The starting design is a 63-residue minibinder whose two helices lie against an ADP-ribosyl cyclase/cyclic ADP-ribose hydrolase from Rosaceae. All the structures and binding effects described here are computed, and none has been measured.

The target sequence is: MARASAPAVFPWKYHVFLSFRGEDTRRGFTDHLYKQLEARGIKTFRDEPELERGTDINPELLKAIDQSRSAIIVLSTNFASSSWCLRELTHIVRCMEEKKRIFPIFYGVEPSDVRHQRGSFGEAFAEHEVNYQEHMEEVNEWRKSLERVANLAGWNSKDCR

The starting binder is: QDIADMTPAQRRAMRRHLKRMLRLIRRYIRDYIAEEGDDDWLDFLIRLLEILTIVFRHAIGQN

This is the structural model for those sequences.
Amino acid sequence: MARASAPAVFPWKYHVFLSFRGEDTRRGFTDHLYKQLEARGIKTFRDEPELERGTDINPELLKAIDQSRSAIIVLSTNFASSSWCLRELTHIVRCMEEKKRIFPIFYGVEPSDVRHQRGSFGEAFAEHEVNYQEHMEEVNEWRKSLERVANLAGWNSKDCR
Amino acid sequence: QDIADMTPAQRRAMRRHLKRMLRLIRRYIRDYIAEEGDDDWLDFLIRLLEILTIVFRHAIGQN
């Protein structure tokens, strides 16, 4: 049955799934990044997690992640204040971490604060632990997802000053 | 938060994070070539280096 596609068929609908906190970067950094990716022929899904209403999980979002070869994650001050951004991040890590297809960008935040949930990340999790008391397993999974992504960039932890 | 509001220290931190990201991608390129990887992925990684450099320089340097 298997038939080789010629020319090389791109098996992914998107090269990049772009994950970000719209409040922080939609109008500036992320919009510019998106436009540069698209201008270079890189098919990019631009995530819109603030569009979720009345549902726990957006199936279209999960499908887009599955159809993306890689993810660029723009970690910014208010990223962790959004439970939807954290749920999205967790799915990205599950799908892509072992294939080394995750590219974290630290925009105005330090990798160590992301890794250890300090600063604005610490404030966000203090609120989540109150708001999601009956779902602490998920909150803990969000913490681990941030740690894993921060470790990609901080693998050589030599500049933690 | 606007780029124009960054302190010099914040701009230096952003430049550090760009350099960290470029080193990561260059390492992936090196590893991928050694592992006889897919040509399309290599082309993507090279384009990503160029794109990130352009985007960060714009964000850090105001043009």
């Amino acid at each position: 049955m298997a038939r080789a596609s010629a020319p090389a068929v791109f098996p992914w609908k998107y090269h990049v799934f772009l994950s970000f906190r719209g409040e922080d970067t939609r109008r500036g950094f992320t919009d510019h990044l998106y436009k540069q990716l698209e201008a270079r022929g890189i098919k990019t899904f631009r995530d819109e997690p603030e569009l979720e209403r009345g549902t726990d999980i957006n199936p279209e979002l999960l499908k887009a992640i599955d159809q993306s070869r890689s993810a660029i994650i723009v970690l910014s001050t208010n990223f962790a204040s959004s439970s939807w951004c954290l749920r999205e991040l967790t799915h990205i890590v599950r799908c892509m971490e072992e294939k080394k297809r995750i590219f974290p960008i630290f925009y105005g935040v330090e990798p160590s604060d992301v890794r250890h949930q300090r600063g604005s990340f610490g404030e966000a999790f203090a609120e989540h632990e109150v708001n999601y008391q009956e779902h602490m397993e998920e909150v803990n999974e969000w913490r681990k997802s941030l740690e894993r992504v921060a470790n990609l960039a901080g693998w050589n932890s030599k500049d933690c000053r | 938060q606007d780029i124009a509001d960054m302190t010099p220290a914040q701009r230096r931190a952003m430049r550090r994070h760009l350099k960290r990201m470029l080193r990561l991608i260059r390492r992936y390129i090196r590893d991928y070539i050694a592992e006889e990887g897919d040509d399309d992925w290599l082309d993507f990684l090279i384009r990503l280096l160029e794109i990130l450099t352009i985007v960060f320089r714009h964000a850090i340097g105001q043009n």

The binder's first helix runs along the target from Y107 and E110 toward K100, while its second crosses target I42 and follows the helix bearing F29, L33, L37 and R40. Between them lies target F103, surrounded by binder M21, I25, Y28, W41, F44, L45 and L48. Salt bridges sit around the edges. Each trial changes the current lead, which at first is this design.

The first trial is E50M, in the binder's second helix, where the glutamate forms a salt bridge with target R40. According to the prediction, the variant binds no differently from the current lead. The methionine finds no lasting partner, while binder I3 picks up target Y107 and binder H17 hydrogen-bonds to target E110. The bridge may be worth little, as is common for charge pairs exposed to water.

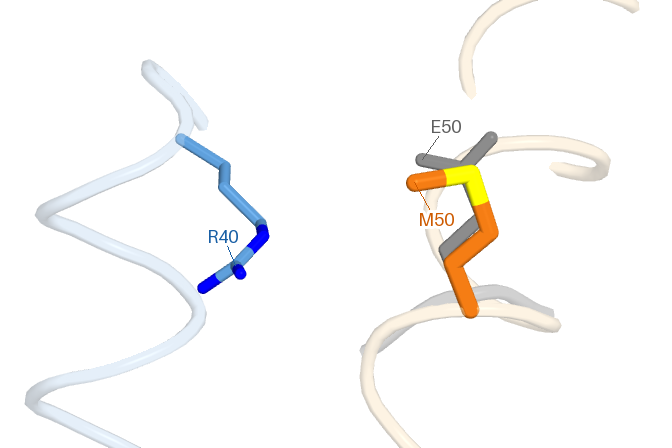
E50M beside target R40, with the old side chain in gray, the new one in orange and target residues in blue. In every panel, a dashed line is a polar contact in that particular model; the text follows the consensus of the predictions, so the two can differ.

I54L changes a residue one turn further along, which only grazes target Q36 and R40. Set against the current lead, its predicted binding is indistinguishable. The leucine just brushes R40, so this position probably lies too far toward the rim for the side chain's branching to matter.

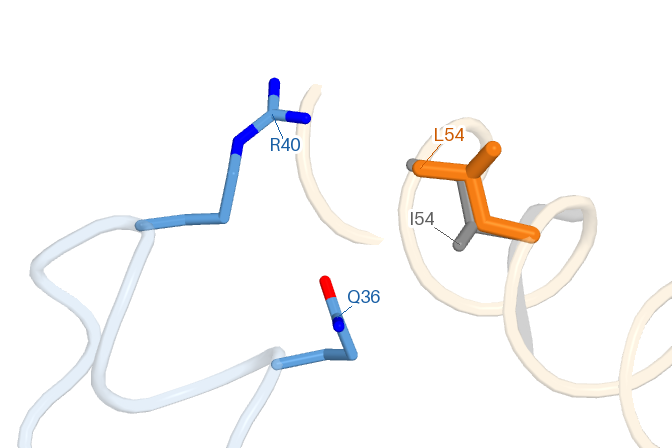
I54L with target Q36 and R40.

F44G removes a ring in the second helix that rests against target H15, V16, I42 and F103. The variant is predicted to engage the target far less strongly than the current lead, and no reliable bound arrangement emerges. Glycine likely leaves a hole over this largely nonpolar patch, and its flexibility may weaken the helix as well.

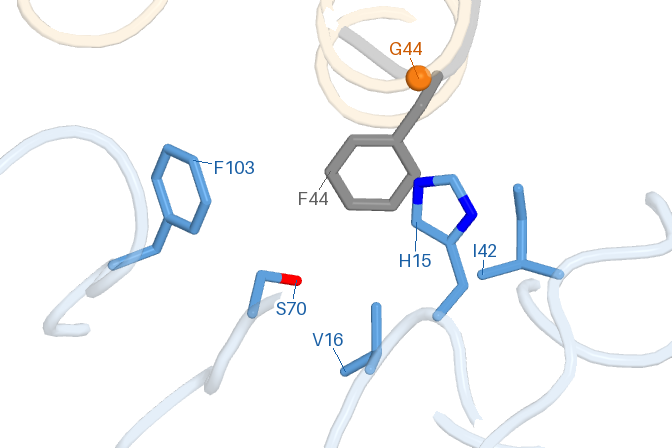
F44G with target H15, V16, I42, S70 and F103.

F44Y adds a hydroxyl to that same ring. Versus the current lead, the variant is predicted to be an equally good binder. The tyrosine keeps target H15 and I42, gives up V16 and F103, and hydrogen-bonds to target S70. Together with the glycine result, this suggests that the site needs a bulky ring but has some latitude in how it sits.

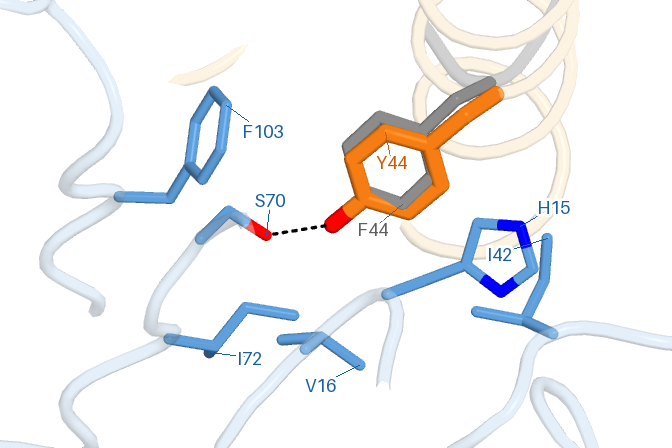
F44Y with target H15, V16, I42, S70, I72 and F103.

R20K moves to the first helix, where the arginine lightly brushes target P111 and A153. Grafting it onto the current lead leaves the modelled grip unchanged. The lysine and binder L24 both meet target W155, and binder H17 trades a hydrogen bond to the backbone of target V109 for one to E110. Either long, positive side chain seems to serve.

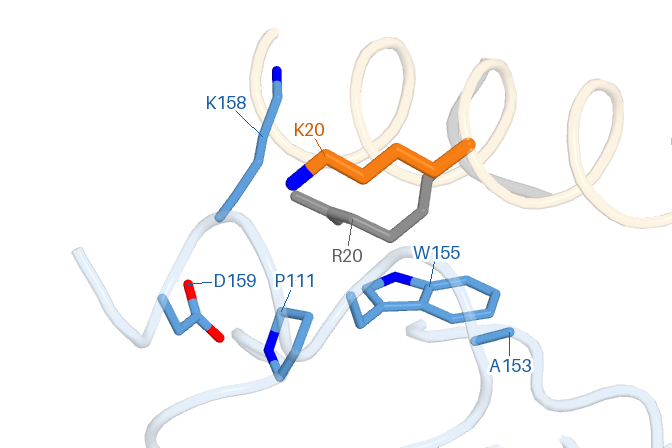
R20K with target P111, A153, W155, K158 and D159.

E50A returns to the glutamate paired with target R40 and cuts it back to a methyl group. The substitution is neutral for predicted affinity. Alanine makes no persistent contact, and the bridge between binder R16 and target E110 also lapses. With methionine and alanine both tolerated, the charge at position 50 looks dispensable.

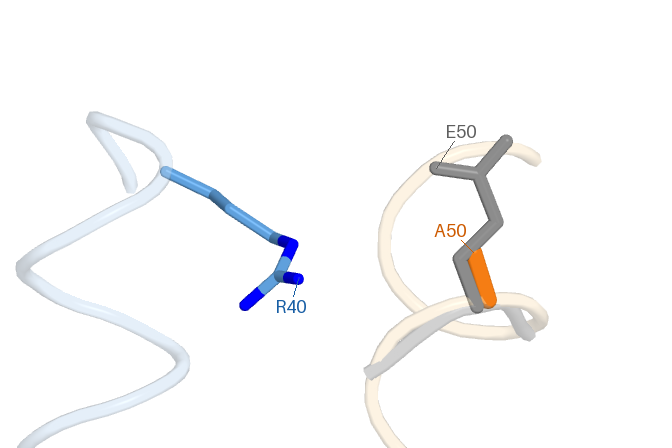
E50A with target R40.

R16A removes the first-helix arginine that forms that bridge with target E110. The prediction has this variant binding much as the current lead does. The alanine stays clear of the target, while binder F44 gains a contact with target S70 and binder V55 one with target H32. This peripheral charge pair, too, appears to contribute little.

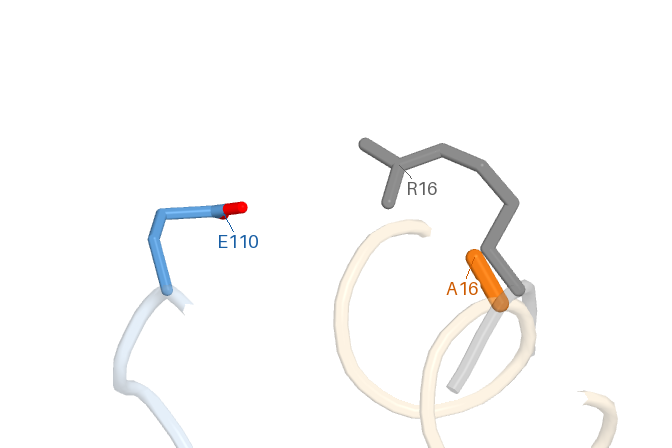
R16A with target E110.

Y32L replaces a tyrosine late in the first helix that has only glancing contact with target R69. Compared with the current lead, its predicted binding is superior, and it becomes the new lead. The leucine itself holds nothing consistently. Elsewhere, binder D40 gains a salt bridge with R69, binder H17 hydrogen-bonds to target E110, and binder F44 loses target F103. The benefit may be indirect, with removal of the ring letting R69 reach D40, or leucine better suiting the helix.

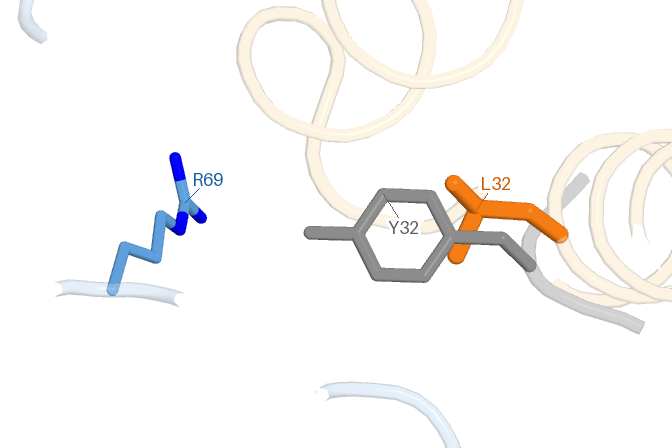
Y32L with target R69.

I3V shortens a residue in the binder's N-terminal loop that, in the current lead, leans on target Y107. The variant is expected to engage the target as strongly as the lead does. Valine loses that contact, and binder H17 and M21 let go of target F106 and I105, respectively. The loop's hold on Y107 is probably incidental.

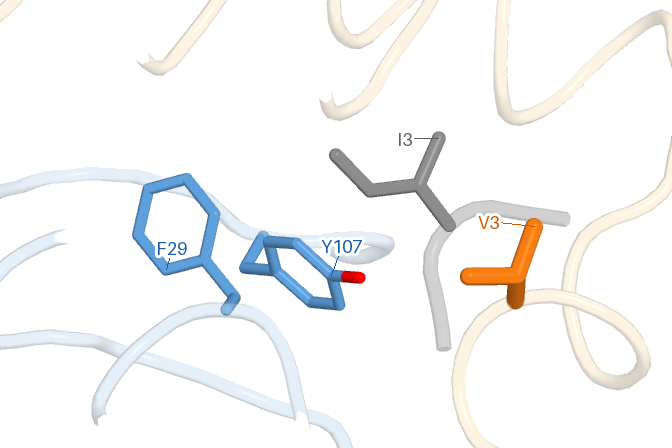
I3V with target F29 and Y107.

L42R puts a charge near the start of the second helix, replacing a leucine that has no regular contact with the target. Versus the current lead, the variant is predicted to be by far the stronger binder, and it takes over, carrying Y32L with it. The arginine has no target partner either, but the binder settles into a different position. Binder H17 now hydrogen-bonds to the backbone of target F106 and G108 instead of resting against F106 and P111, binder M14 meets G108, and binder M6 leaves target Y107. Arginine may alter how the two helices sit together, though the contacts do not show why the binder moves.

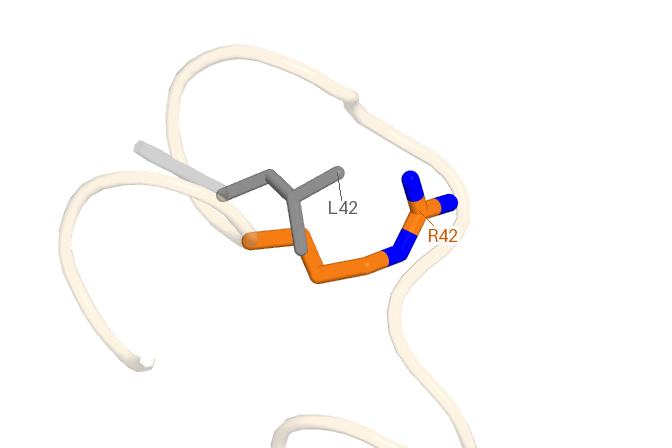
L42R, with no target residue near enough to be drawn.

M14I puts a branched side chain in place of the first-helix methionine now lying against target G108. Adding it to the current lead leaves the computed grip as it was. The shorter isoleucine makes no sustained contact, which suggests that the contact with G108 contributed little to the preceding gain.

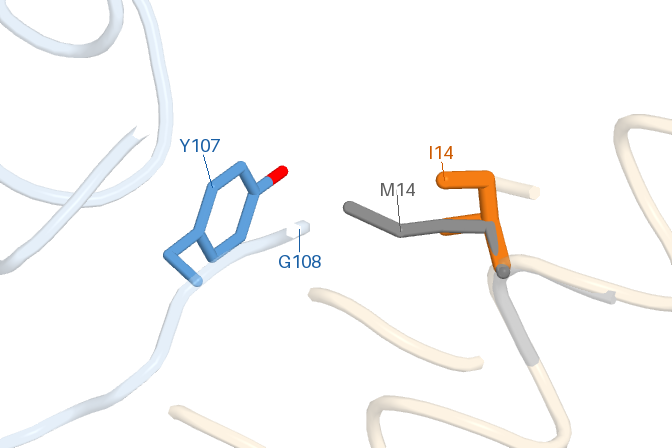
M14I with target Y107 and G108.

E35W places a large aromatic at the end of the first helix, where the glutamate pairs with target K100. The substitution sharply reduces predicted affinity. The tryptophan finds no stable contact and the binder is displaced: H17 loses its hydrogen bonds to the backbone of target F106 and G108, and binder M21 moves from target P111 to I105. A bulky nonpolar ring at this polar edge may disfavor the seating that came with L42R.

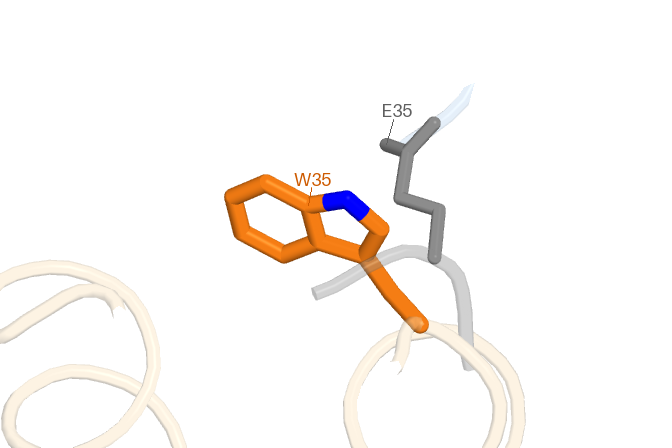
E35W, with the old binder laid onto the new pose and no target residue near enough to be drawn.

I54V trims the second-helix isoleucine that still only skims target Q36 and R40. According to the prediction, it binds just as well as the current lead. Valine skims the same residues, again consistent with a permissive rim position. Notice that the bridge between binder E35 and target K100 disappears here at no apparent cost, so its loss alone is unlikely to explain the E35W result.

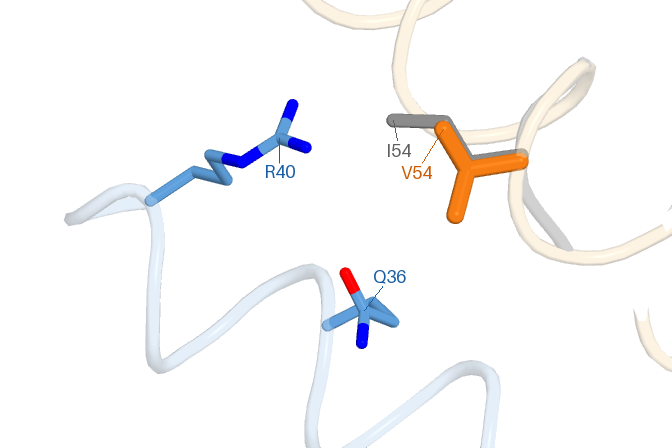
I54V with target Q36 and R40.

H17N changes the first-helix histidine that hydrogen-bonds to target E110 and to the backbone of F106 and G108, while lying against G108 and V109. Set beside the current lead, the variant shows equivalent modelled binding. Asparagine stays against G108 and hydrogen-bonds to the backbone of G108 and V109. This loop seems content with either polar side chain, perhaps because it offers several backbone groups to choose from.

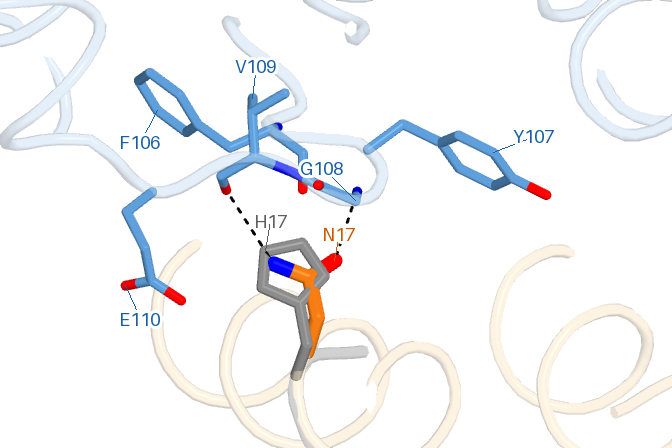
H17N with target F106, Y107, G108, V109 and E110.

F56L removes a ring late in the second helix that contacts target F29 and I105. The variant is predicted to hold the target as firmly as the current lead. Leucine keeps F29 but no longer reaches I105, so a medium-sized hydrophobic side chain appears to be enough.

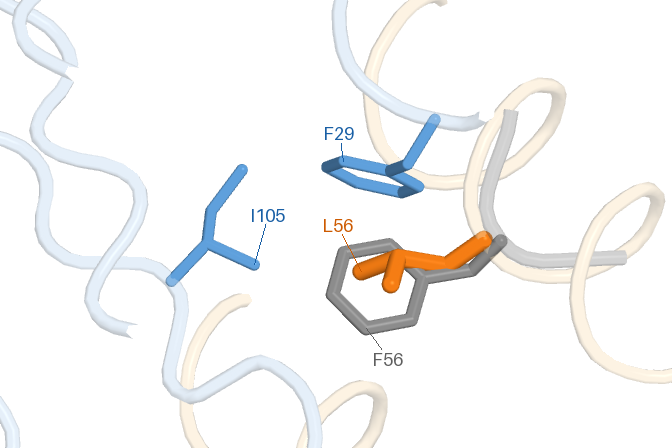
F56L with target F29 and I105.

M14Y revisits the methionine against target G108, this time with an aromatic. Relative to the current lead, it is predicted to be an equally good binder. The tyrosine both lies against target Y107 and hydrogen-bonds to it. Since isoleucine does as well without those contacts, position 14 probably bears little of the load.

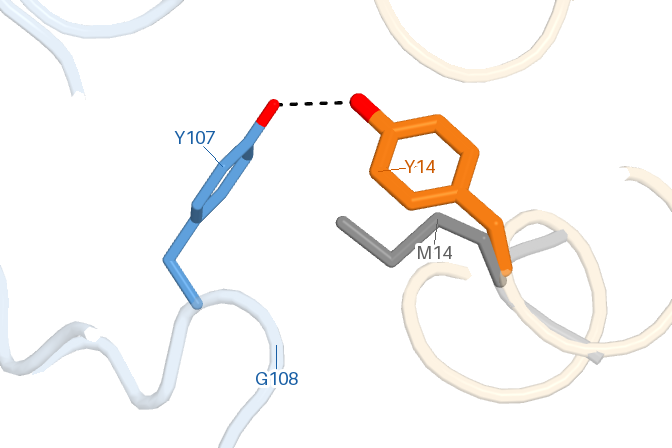
M14Y with target Y107 and G108.

V55A shrinks a second-helix residue nestled against target F29, L33 and Q36. Grafted onto the current lead, it makes no difference to the predicted grip. Alanine retains F29 and L33, and binder L52 now also reaches L33. The helices seem to approach closely enough for a methyl group to suffice, perhaps with help from that neighbor.

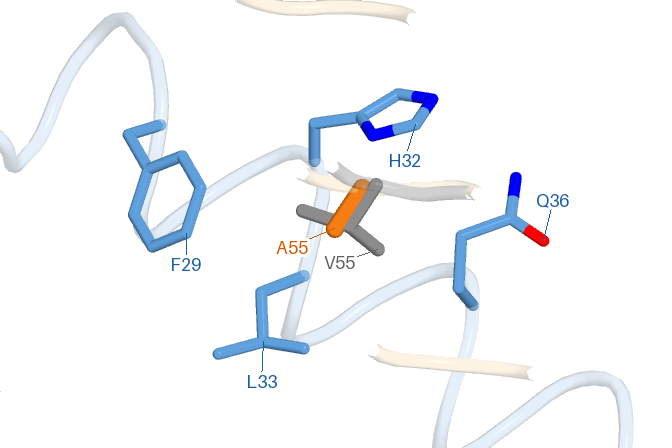
V55A with target F29, H32, L33 and Q36.

I25V shortens a first-helix residue that began against target F103 but now only grazes P104. The substitution is neutral with respect to computed affinity. Valine meets target W155, and binder R47 contacts target I42. Either branched hydrophobic residue appears to fit this spot.

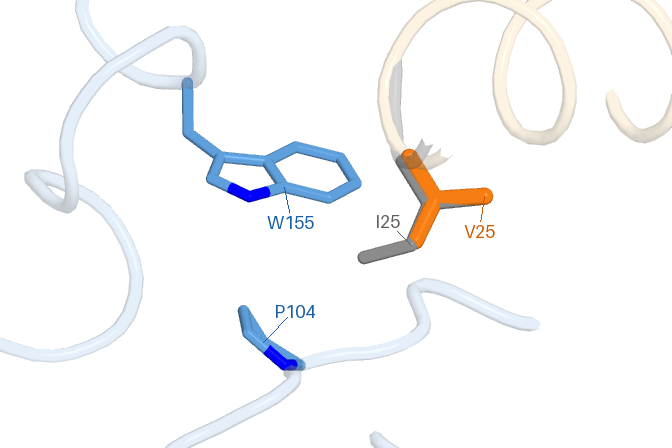
I25V with target P104 and W155.

L24W enlarges the first-helix leucine that sits among target F106, A153, G154 and C160. The prediction puts its binding level with that of the current lead. Tryptophan keeps F106 and adds P104 but gives up the others, so the larger ring seems to exchange one patch of surface for another without net benefit.

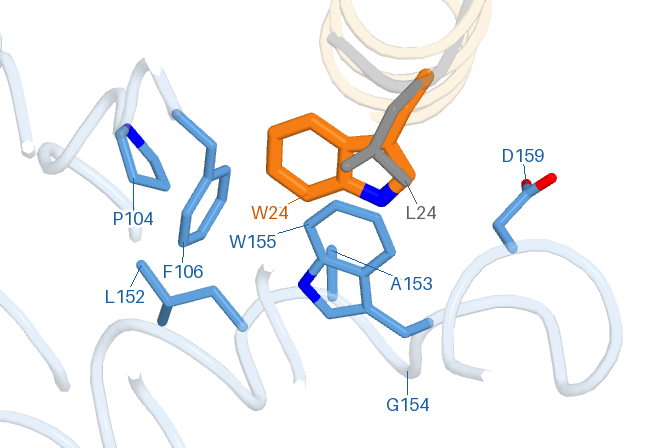
L24W with target P104, F106, L152, A153, G154, W155 and D159.

The best design overall carries Y32L and L42R. It is predicted to bind far better than the starting design, and its interface is modelled with confidence.

Its sequence is: QDIADMTPAQRRAMRRHLKRMLRLIRRYIRDLIAEEGDDDWRDFLIRLLEILTIVFRHAIGQN

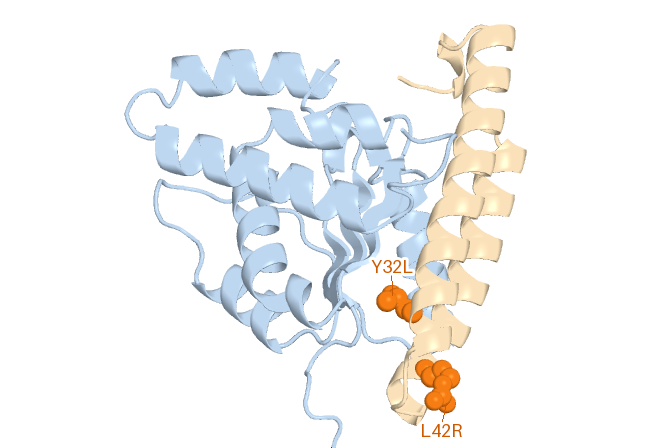
The final complex, with the target in pale blue, the binder in pale orange and the side chains that differ from the start as orange spheres.

What the predictions favor against this target is a hydrophobic core around target F103, supplied by binder Y28, I29, W41, F44, L45 and L48. Only position 44 in that group was varied, and it accepts phenylalanine or tyrosine but not glycine. On one flank, binder I51, V55, F56 and A59 cover the target helix from F29 to R40, with smaller nonpolar residues tolerated at 55 or 56. On the other, binder M21 and L24 cover target F106, and histidine or asparagine at binder position 17 hydrogen-bonds to the backbone around target G108.

At the edges, the final design pairs its R20 with target E110, its R23 with D159, its E35 with K100, and its D38 and D40 with R69. Individual bridges need not matter much, since those from binder positions 16 and 50 could each be removed without predicted loss, and extra contacts from position 14 bring no gain. The predictions favor leucine at binder position 32, which in the final arrangement rests against target K100, and arginine at 42, which seems to act through how the whole binder sits. They argue against emptying position 44 and against placing tryptophan at position 35.